Biochemist: The target is a copper-binding protein from Burkholderiales, possibly just one domain of it: MPSGNQRVVQALAAALASTSFYAVNAVAQEATASGEVRRIDAAAGKITIKHGAIADLELPAMTLVYHIDAALLADIKPGDKVKFTAKRENSQYVITKISK

The starting binder is an antibody Fv, numbered sequentially along each chain: VH: QVQLVQSGAEVKKPGSSVKVSCKASGYTFTIQYLSWVRQAPGQGLEWIGGIIPSTEMTNYNAKFQGRVTITVDKSTTTAYMELSSLRSEDTAVYFCARLSSPDTDDGKGVWGQGTTVTVSS VL: DIQMTQSPSSLSASVGDRVTITCKASQSISDDLAWYQQKPGKAPKFLIYAAKSLASGVPDRFSGSGSGTDFTLTISSLQPEDFATYFCQQYDYPPITFGQGTKLEIK

Predicted structure:
């Protein structure tokens, strides 16, 4: 369990409010991480980033191709060290924020 | 110690399928990328694909896309590779491996012992 | 896909020789390069990761160098157990690709 002991929250969808741990935190499939840009394919809306493990996305340290809106790629180039926010969306990983 | 133990040799007819297993131990299976690689007789190494066990996300070499399925059973820490529509060119030794990657930069990469698959009529 | 080209494809050498094997990537892979040793009938053995870091248990006569596109594996003083086929592997960008191999034979 991440430190956020939000397990006292609510709720399990389930059952009763009266007490026990009903729902656990839902992992939001979104995380902020750091990495190095390896490739950009702006026409395809893709960026390749080498990064350490990202526990909240269940990713090991790896080089992974992310989907990204091309508008976010301004001033990003291969070799840049970046901070980014990504989410898992169906079977894809999508960057929603990125900066140097 | 990190160990990958594969199922035994298989002899198959053209057009059939084969499913090779790879039992992992000695590391955190769920978060480590696991690859399948093959080697035809007298040939080099060819990456087939891989999987992140925790998310079950797979990547396949385009050459095998449509014929290969890589799966895991997290409760037994076992990975599987199934190759369908076999032909004689698929005769090879098939390896599971924890290949070099950012998550193996601890020097603990390992290969399974290999599974010989022979496709003949 | 990133092509990995090894040179030479085969090499004859004597015990005690210094041996150099090269691996060239079709585009920059930074230092995301590994080397493996394989003996006949055996699985490959992990030698070098991150272009130059020795894997656990590998003798220090093995060394790796390079970055970007040009990489070298060196055996400083060849031993009888070093006669094998050597493969490079890139892990910078999917799909994972290997060099064709360099067969090192006794002279």
């Amino acid at each position: 369990m991440p430190s956020g002991n939000q397990r006292v929250v609510q709720a399990l969808a389930a059952a009763l409010a009266s007490t026990s741990f009903y729902a656990v935190n839902a992992v939001a499939q979104e995380a902020t991480a750091s990495g190095e840009v390896r490739r950009i394919d702006a026409a395809a809306g893709k960026i390749t980033i080498k990064h350490g493990a990202i526990a909240d996305l269940e990713l090991p340290a790896m080089t992974l191709v992310y989907h990204i809106d091309a508008a976010l790629l301004a001033d990003i180039k291969p070799g840049d060290k970046v901070k980014f926010t990504a989410k898992r969306e169906n079977s894809q990983y999508v960057i929603t924020k990125i900066s140097k | 110690q990190v160990q990958l133990v594969q199922s035994g040799a298989e002899v198959k007819k053209p057009g059939s399928s084969v499913k090779v297993s790879c039992k992992a131990s000695g590391y955190t299976f769920t978060i480590q990328y696991l690859s399948w690689v093959r080697q035809a007789p007298g040939q080099g190494l060819e990456w087939i694909g891989g999987i992140i066990p925790s998310t079950e996300m797979t990547n396949y070499n385009a050459k095998f896309q449509g014929r290969v399925t890589i799966t895991v059973d997290k409760s037994t820490t076992t990975a599987y590779m199934e190759l369908s529509s076999l032909r004689s060119e698929d005769t090879a030794v098939y390896f599971c491996a924890r290949l070099s990657s950012p998550d193996t930069d601890d020097g603990k990469g390992v290969w399974g012992q290999g599974t010989t698959v022979t496709v003949s009529s | 896909d990133i092509q990995m080209t090894q040179s030479p494809s085969s090499l004859s050498a004597s015990v005690g020789d210094r041996v150099t094997i090269t691996c060239k990537a079709s585009q920059s892979i930074s230092d995301d390069l590994a080397w493996y040793q394989q003996k006949p009938g055996k699985a490959p053995k992990f030698l070098i990761y991150a272009a130059k870091s020795l894997a656990s248990g590998v003798p220090d006569r093995f060394s790796g160098s390079g970055s970007g596109t040009d990489f070298t594996l060196t055996i400083s003083s060849l031993q009888p157990e070093d006669f094998a086929t050597y493969f490079c592997q890139q892990y910078d960008y999917p799909p994972i690709t290997f060099g064709q191999g360099t067969k090192l034979e006794i002279k």

Which site are we looking at?

Structural biologist: Mostly strands, carrying target Arg38, Arg39, Lys50, Met62 through Val65, Arg88 and Tyr93, plus a loop from Glu58 to Ala61. The structures and binding effects are computed, not measured, and may be mistaken.

Biochemist: What happens with VH Ser54 to Asn and Thr55 to Lys, in CDR-H2?

Structural biologist: The variant ranks worse than the start. Neither can be placed reliably on the target, so contacts offer no explanation.

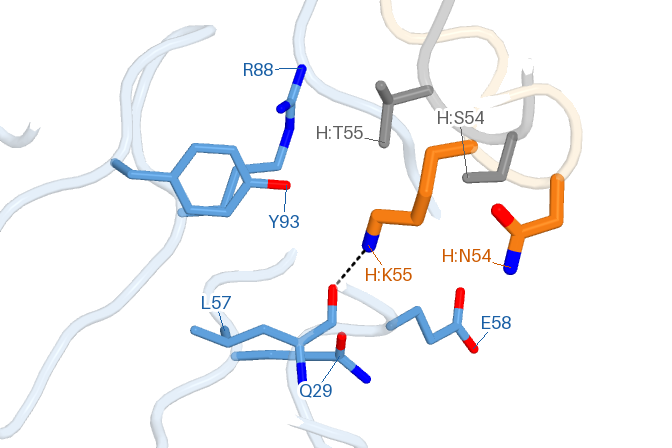
VH Ser54 to Asn and Thr55 to Lys near target Glu58 and Arg88, with old side chains gray, new ones orange and target residues blue. In every panel, a dashed line is a polar contact in that particular model; the text follows the consensus of the predictions, so the two can differ.

Biochemist: And VH Pro102 to Arg in CDR-H3, with VL Tyr93 to Lys in CDR-L3?

Structural biologist: Computed binding goes down. Added positive charge may suit this basic site poorly, but the pose remains uncertain.

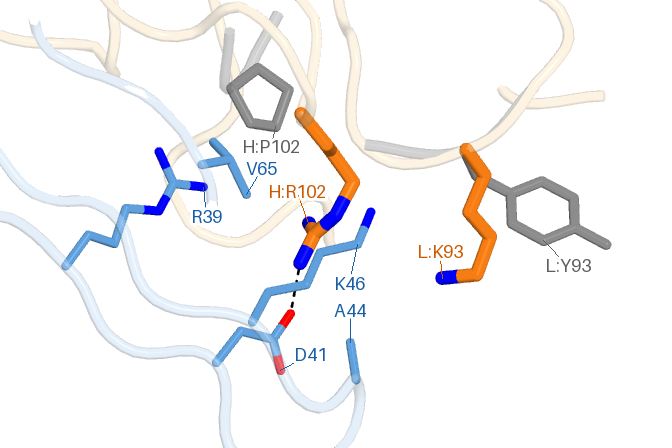
VH Pro102 to Arg and VL Tyr93 to Lys near target Arg39 and Asp41, with the old binder laid onto the new pose.

Biochemist: What about VL Ser28 to Gln and Asp32 to Tyr, in CDR-L1?

Structural biologist: That is predicted to be deleterious, again without a dependable pose to interpret. The starting design stays.

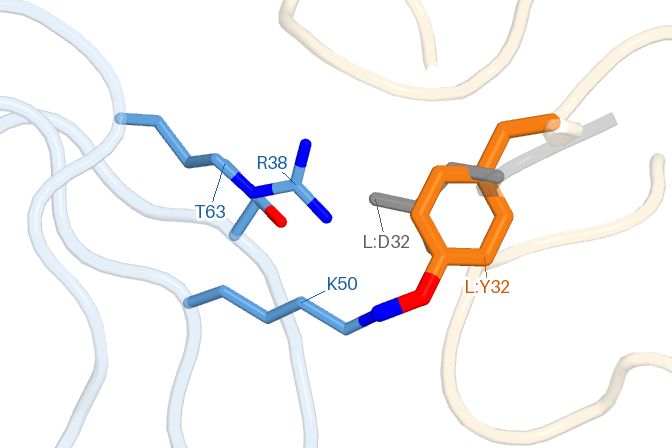
VL Asp32 to Tyr near target Arg38, Lys50 and Thr63.

Biochemist: VH Ile31 to Lys in CDR-H1, with VH Thr55 to Val?

Structural biologist: It ranks better and becomes the best design so far. A credible pose emerges, with VH Val55 against target Glu58 and Arg88 and its backbone hydrogen-bonded to Arg88. VH Lys31 only grazes target Pro60. Replacing threonine's hydroxyl with a methyl may favor packing along those charged residues' hydrocarbon stems, though either substitution could be responsible.

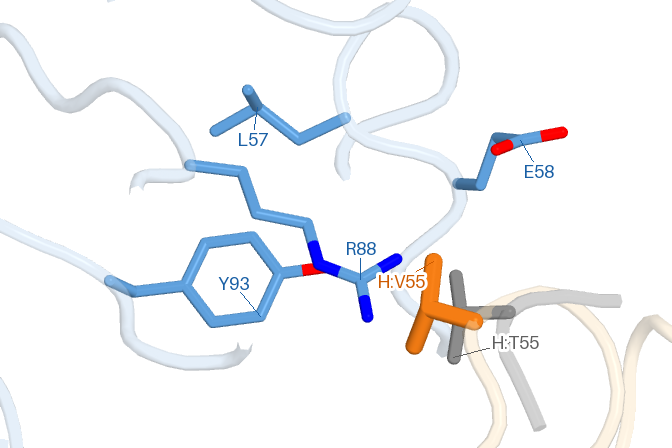
VH Thr55 to Val near target Glu58 and Arg88.

Biochemist: From there, VH Ile52 to Phe and Asp103 to Tyr?

Structural biologist: Computed binding drops sharply, and the pose becomes unreliable. VH Ile52 had rested on target Pro60 and Met62, and VH Asp103 on target Gly52 and Ala61. One or both rings may be too bulky there.

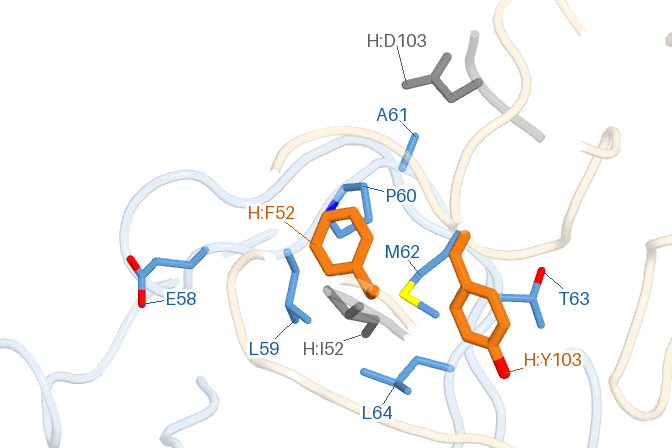
VH Ile52 to Phe and Asp103 to Tyr, laid onto the earlier pose near target Pro60, Ala61 and Met62.

Biochemist: How does VH Met57 to Phe fare with VL Tyr93 to Asp?

Structural biologist: The pair is predicted to be beneficial, and both carry forward. In CDR-H2, Phe57 keeps methionine's contacts with target Leu64 and Tyr93 and adds Arg88, which VH Val55 stops packing against. VL Asp93 trades tyrosine's packing on target Arg39 and Thr48 for a salt bridge to Arg39. Both the broad ring and the complementary charge plausibly help.

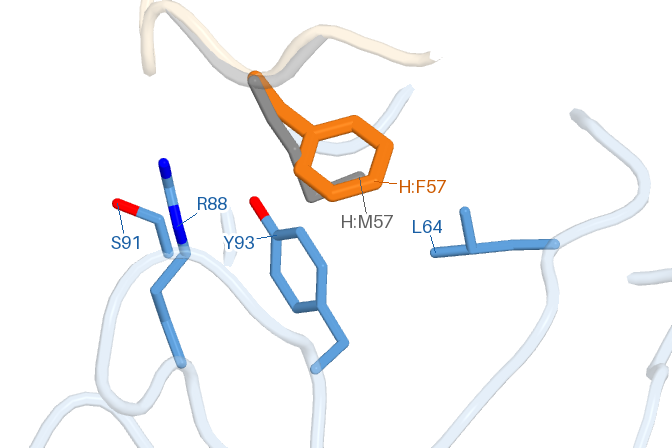
VH Met57 to Phe near target Leu64, Arg88 and Tyr93, with the old binder laid onto the new pose.

Biochemist: What about VH Tyr33 to Leu, with VL Asp93 back to Tyr?

Structural biologist: This ranks worse. In CDR-H1, Leu33 lacks tyrosine's contact with target Met62. VL Tyr93 regains its earlier packing but gives up the salt bridge to target Arg39. Either loss could matter.

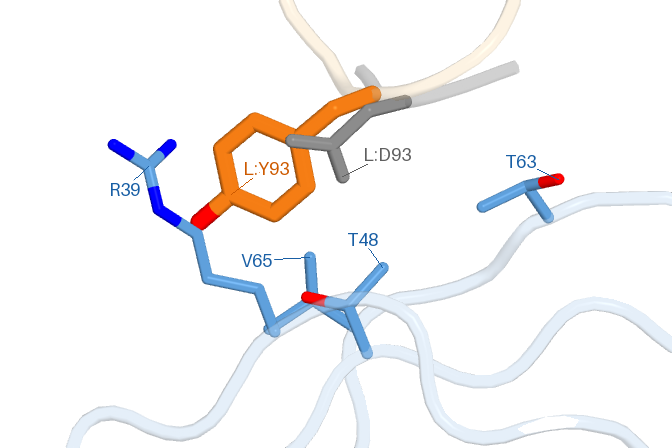
VL Asp93 to Tyr near target Arg39 and Thr48.

Biochemist: VH Glu56 to Gly and Thr104 to Tyr?

Structural biologist: They are predicted to be strongly deleterious. Gly56 loses a glancing contact with target Arg88, while Tyr104 gains one with target Ala61. The pose also shifts: VH Val55 regains packing on target Arg88, but VH Pro102 leaves target Lys50. Glycine's flexibility or tyrosine's bulk may unsettle the loops.

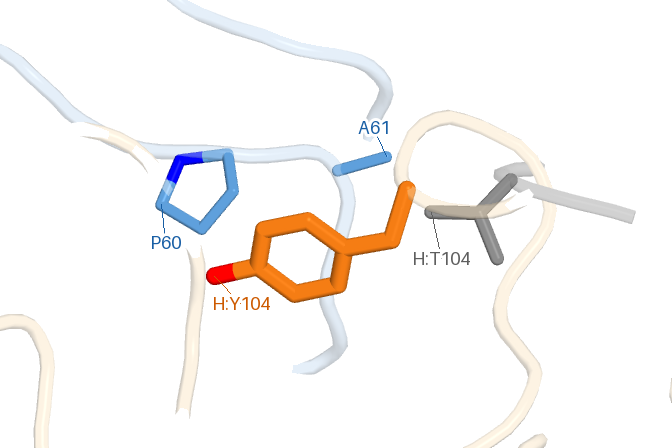
VH Thr104 to Tyr near target Pro60 and Ala61.

Biochemist: And VH Phe57 to Gln with Pro102 to Val?

Structural biologist: The variant ranks far worse, with no trustworthy pose. Phe57 had covered target Leu64, Arg88 and Tyr93, and Pro102 target Lys50 and Met62. Polar glutamine may replace the ring poorly, and valine may reshape CDR-H3.

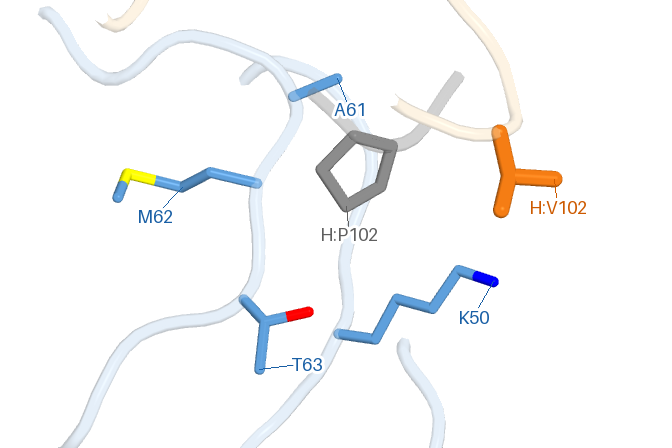
VH Pro102 to Val near target Lys50 and Met62.

Biochemist: What about VH Ser100 to Ala and Pro102 to Leu?

Structural biologist: Computed binding goes up, making this the best design so far. Leu102 keeps target Lys50 and Met62 and also reaches Ala61, while VH position 100 has no steady contact before or after. Elsewhere, VL Asp92 gains a salt bridge to target Lys50, and VH Ser54 loses a hydrogen bond to the backbone of target Glu58. Leucine's reach may help, but alanine could contribute indirectly.

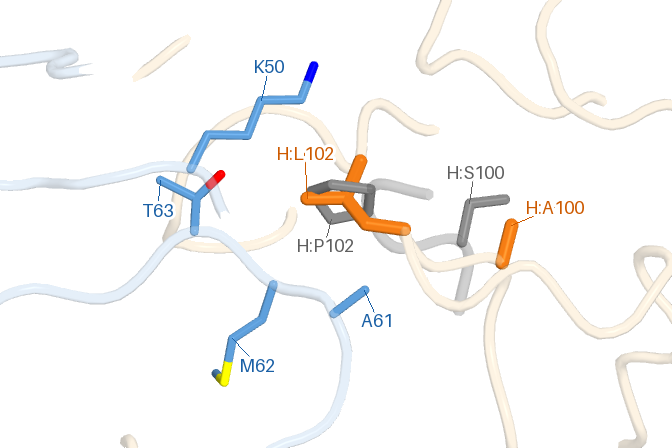
VH Ser100 to Ala and Pro102 to Leu, with target Lys50, Ala61 and Met62.

Biochemist: Then VH Phe57 to Leu and Leu102 to Ser?

Structural biologist: Computed binding falls steeply. Leu57 still meets target Leu64 and Tyr93, and VH Val55 picks up packing on target Arg88, but Ser102 loses target Lys50 while keeping Ala61 and Met62. Both smaller side chains probably bury less nonpolar surface.

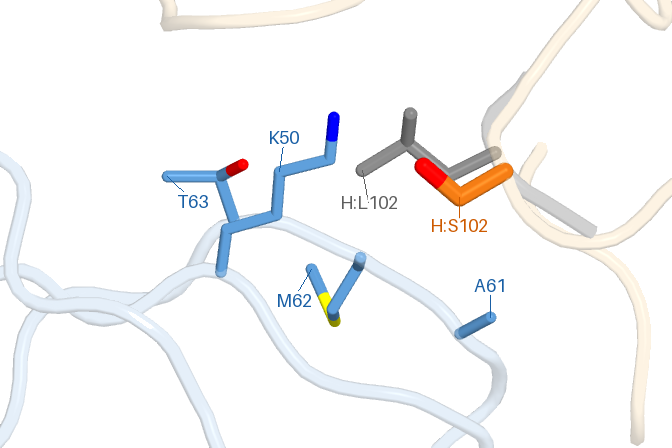
VH Leu102 to Ser near target Lys50, Ala61 and Met62.

Biochemist: VH Ser54 to His and Val55 to Trp?

Structural biologist: That ranks far worse. Both old residues lay against target Glu58, with Val55's backbone bonded to target Arg88, and now no pose is convincing. Tryptophan may overfill valine's space, though this pair cannot establish that.

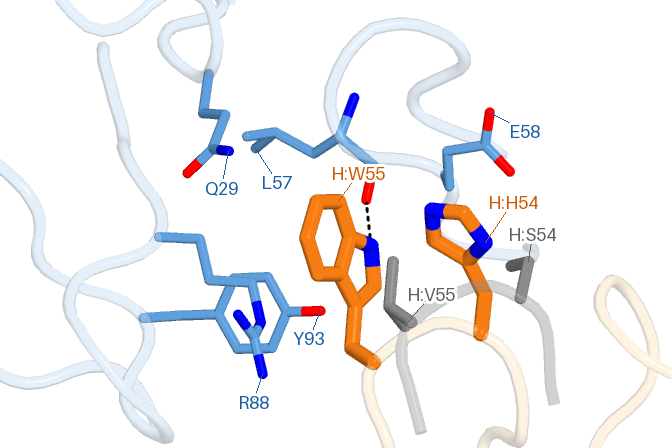
VH Ser54 to His and Val55 to Trp near target Glu58 and Arg88.

Biochemist: How about VH Phe57 to Val and Leu102 to Tyr?

Structural biologist: The predicted effect is strongly deleterious, and the placement becomes uncertain. Valine may be too short to span target Leu64 and Tyr93, or tyrosine too large for leucine's place on target Lys50, Ala61 and Met62.

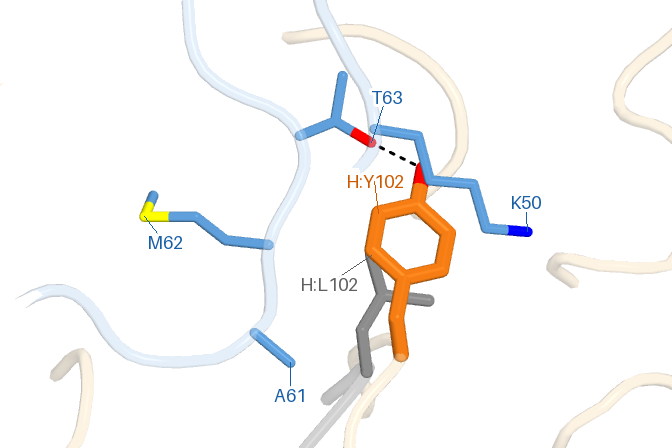
VH Leu102 to Tyr near target Lys50, Ala61 and Met62.

Biochemist: And VH Asp103 to Ser with VL Asp92 to Thr?

Structural biologist: Computed binding goes down a long way. VL Thr92 packs against target Arg38 but loses aspartate's salt bridges to Arg38 and Lys50 and its backbone hydrogen bond to Thr63. VL Pro94 also leaves target Thr63. VH position 103 goes from brushing target Pro60 and Ala61 to brushing only Ala61. New contacts, including a salt bridge from VL Asp32 to target Arg38, apparently cannot offset removing two acids.

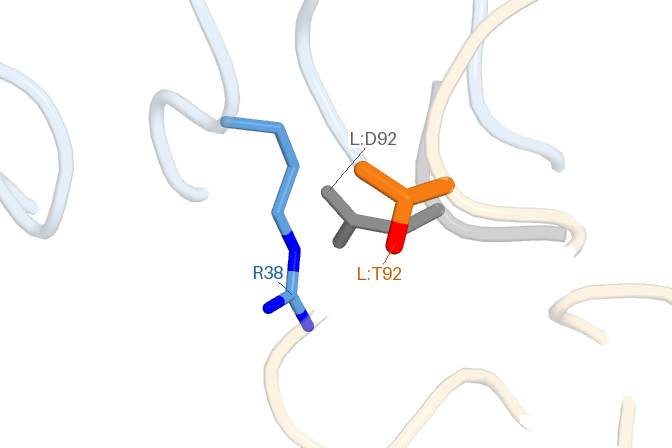
VL Asp92 to Thr near target Arg38, with the old binder laid onto the new pose.

Biochemist: What about VH Gly109 to Asp and VL Pro95 to Ser?

Structural biologist: The variant ranks far better, and both are kept. These CDR-H3 and CDR-L3 positions make no steady target contact, before or after. However, VL Asp92 exchanges its salt bridge to target Lys50 for one to Arg39, adding a backbone hydrogen bond to Arg39 and packing on Arg38. Replacing glycine or proline changes backbone freedom, so the loops may settle differently, but that is an inference.

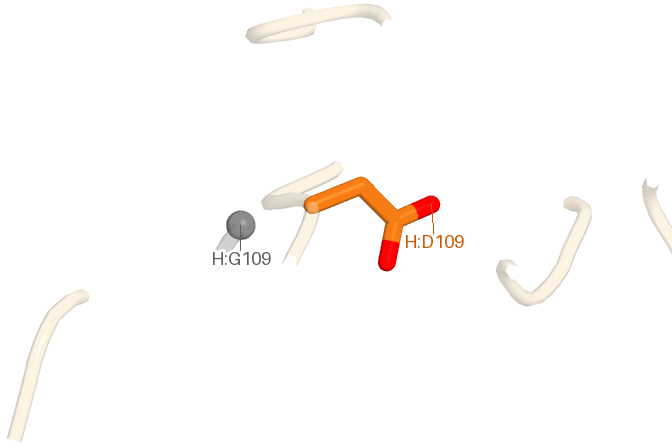
VH Gly109 to Asp, with no target residue close enough to be drawn.

Biochemist: VH Lys31 back to Ile, and Phe57 back to Met?

Structural biologist: Together they are predicted to be strongly deleterious. Ile31 sits more fully on target Pro60, while Met57 keeps target Leu64 and Tyr93 but loses Arg88. VH Val55 gains packing on target Arg88, and VL Asp32 on target Lys50. Losing the ring may matter, but the contacts hardly explain so large a drop.

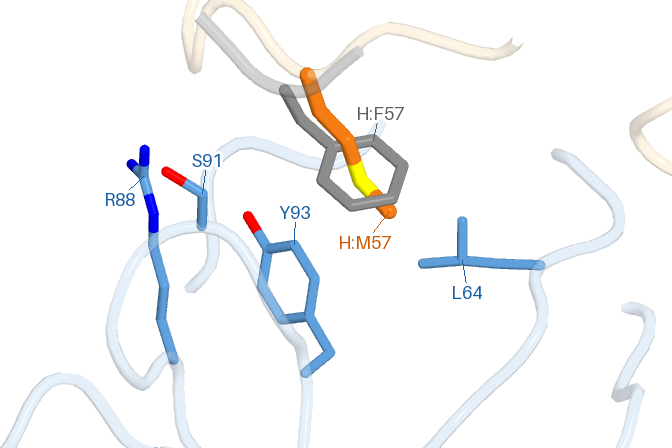
VH Phe57 to Met near target Leu64, Arg88 and Tyr93.

Biochemist: And VH Ser54 to His with VL Ser30 to Pro?

Structural biologist: That is predicted to be about neutral, so neither is kept. VH His54 packs against and hydrogen-bonds to target Glu58, which serine only skimmed. VL Pro30 swaps faint contacts with target Arg38 and Lys50 for packing on Arg38, which also gains a hydrogen bond from VL Ser28's backbone. Histidine seems tolerable here, pointing toward tryptophan as the problem in their earlier pairing.

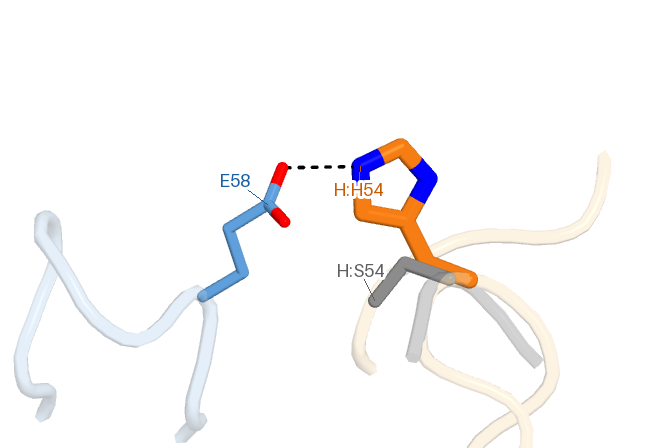
VH Ser54 to His near target Glu58.

Biochemist: Which design is best overall?

Structural biologist: The one carrying VH Lys31, Val55, Phe57, Ala100, Leu102 and Asp109, with VL Asp93 and Ser95. It ranks far better than the start and has a confidently predicted interface: VH: QVQLVQSGAEVKKPGSSVKVSCKASGYTFTKQYLSWVRQAPGQGLEWIGGIIPSVEFTNYNAKFQGRVTITVDKSTTTAYMELSSLRSEDTAVYFCARLASLDTDDGKDVWGQGTTVTVSS VL: DIQMTQSPSSLSASVGDRVTITCKASQSISDDLAWYQQKPGKAPKFLIYAAKSLASGVPDRFSGSGSGTDFTLTISSLQPEDFATYFCQQYDDPSITFGQGTKLEIK

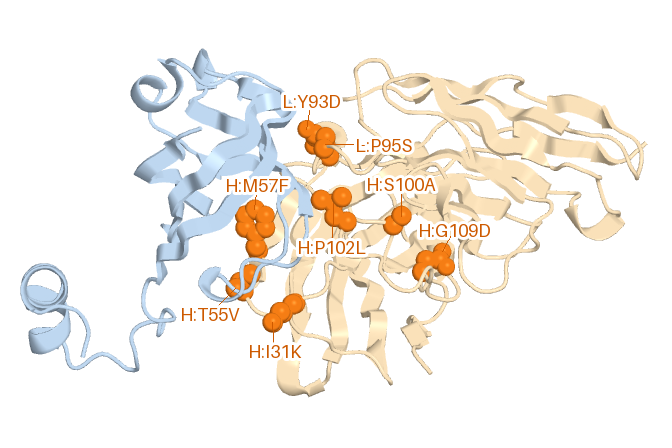
The final complex, with the target pale blue, the binder pale orange and side chains that differ from the start as orange spheres.

Biochemist: So what does this target want from a binder?

Structural biologist: The predictions favor acidic VL residues facing its basic patch: Asp92 at target Arg38 and Arg39, Asp93 at Arg39, and Asp32 at Lys50. VL Gln27 hydrogen-bonds to target Arg39, and VL Pro94 lies along target Thr63 through Val65.

From VH, they favor well-sized nonpolar side chains: Ile52 on target Pro60 and Met62, Val55 on Glu58, aromatic Phe57 across Leu64, Arg88 and Tyr93, and Leu102 on Lys50, Ala61 and Met62. Away from direct contact, they favor VH Asp109 together with VL Ser95.

They disfavor variants that remove those VL acids, shrink VH Phe57, put serine at VH 102, or put large rings at VH 52, 55 or 102. Because every substitution comes paired with another, each single-position preference remains an inference.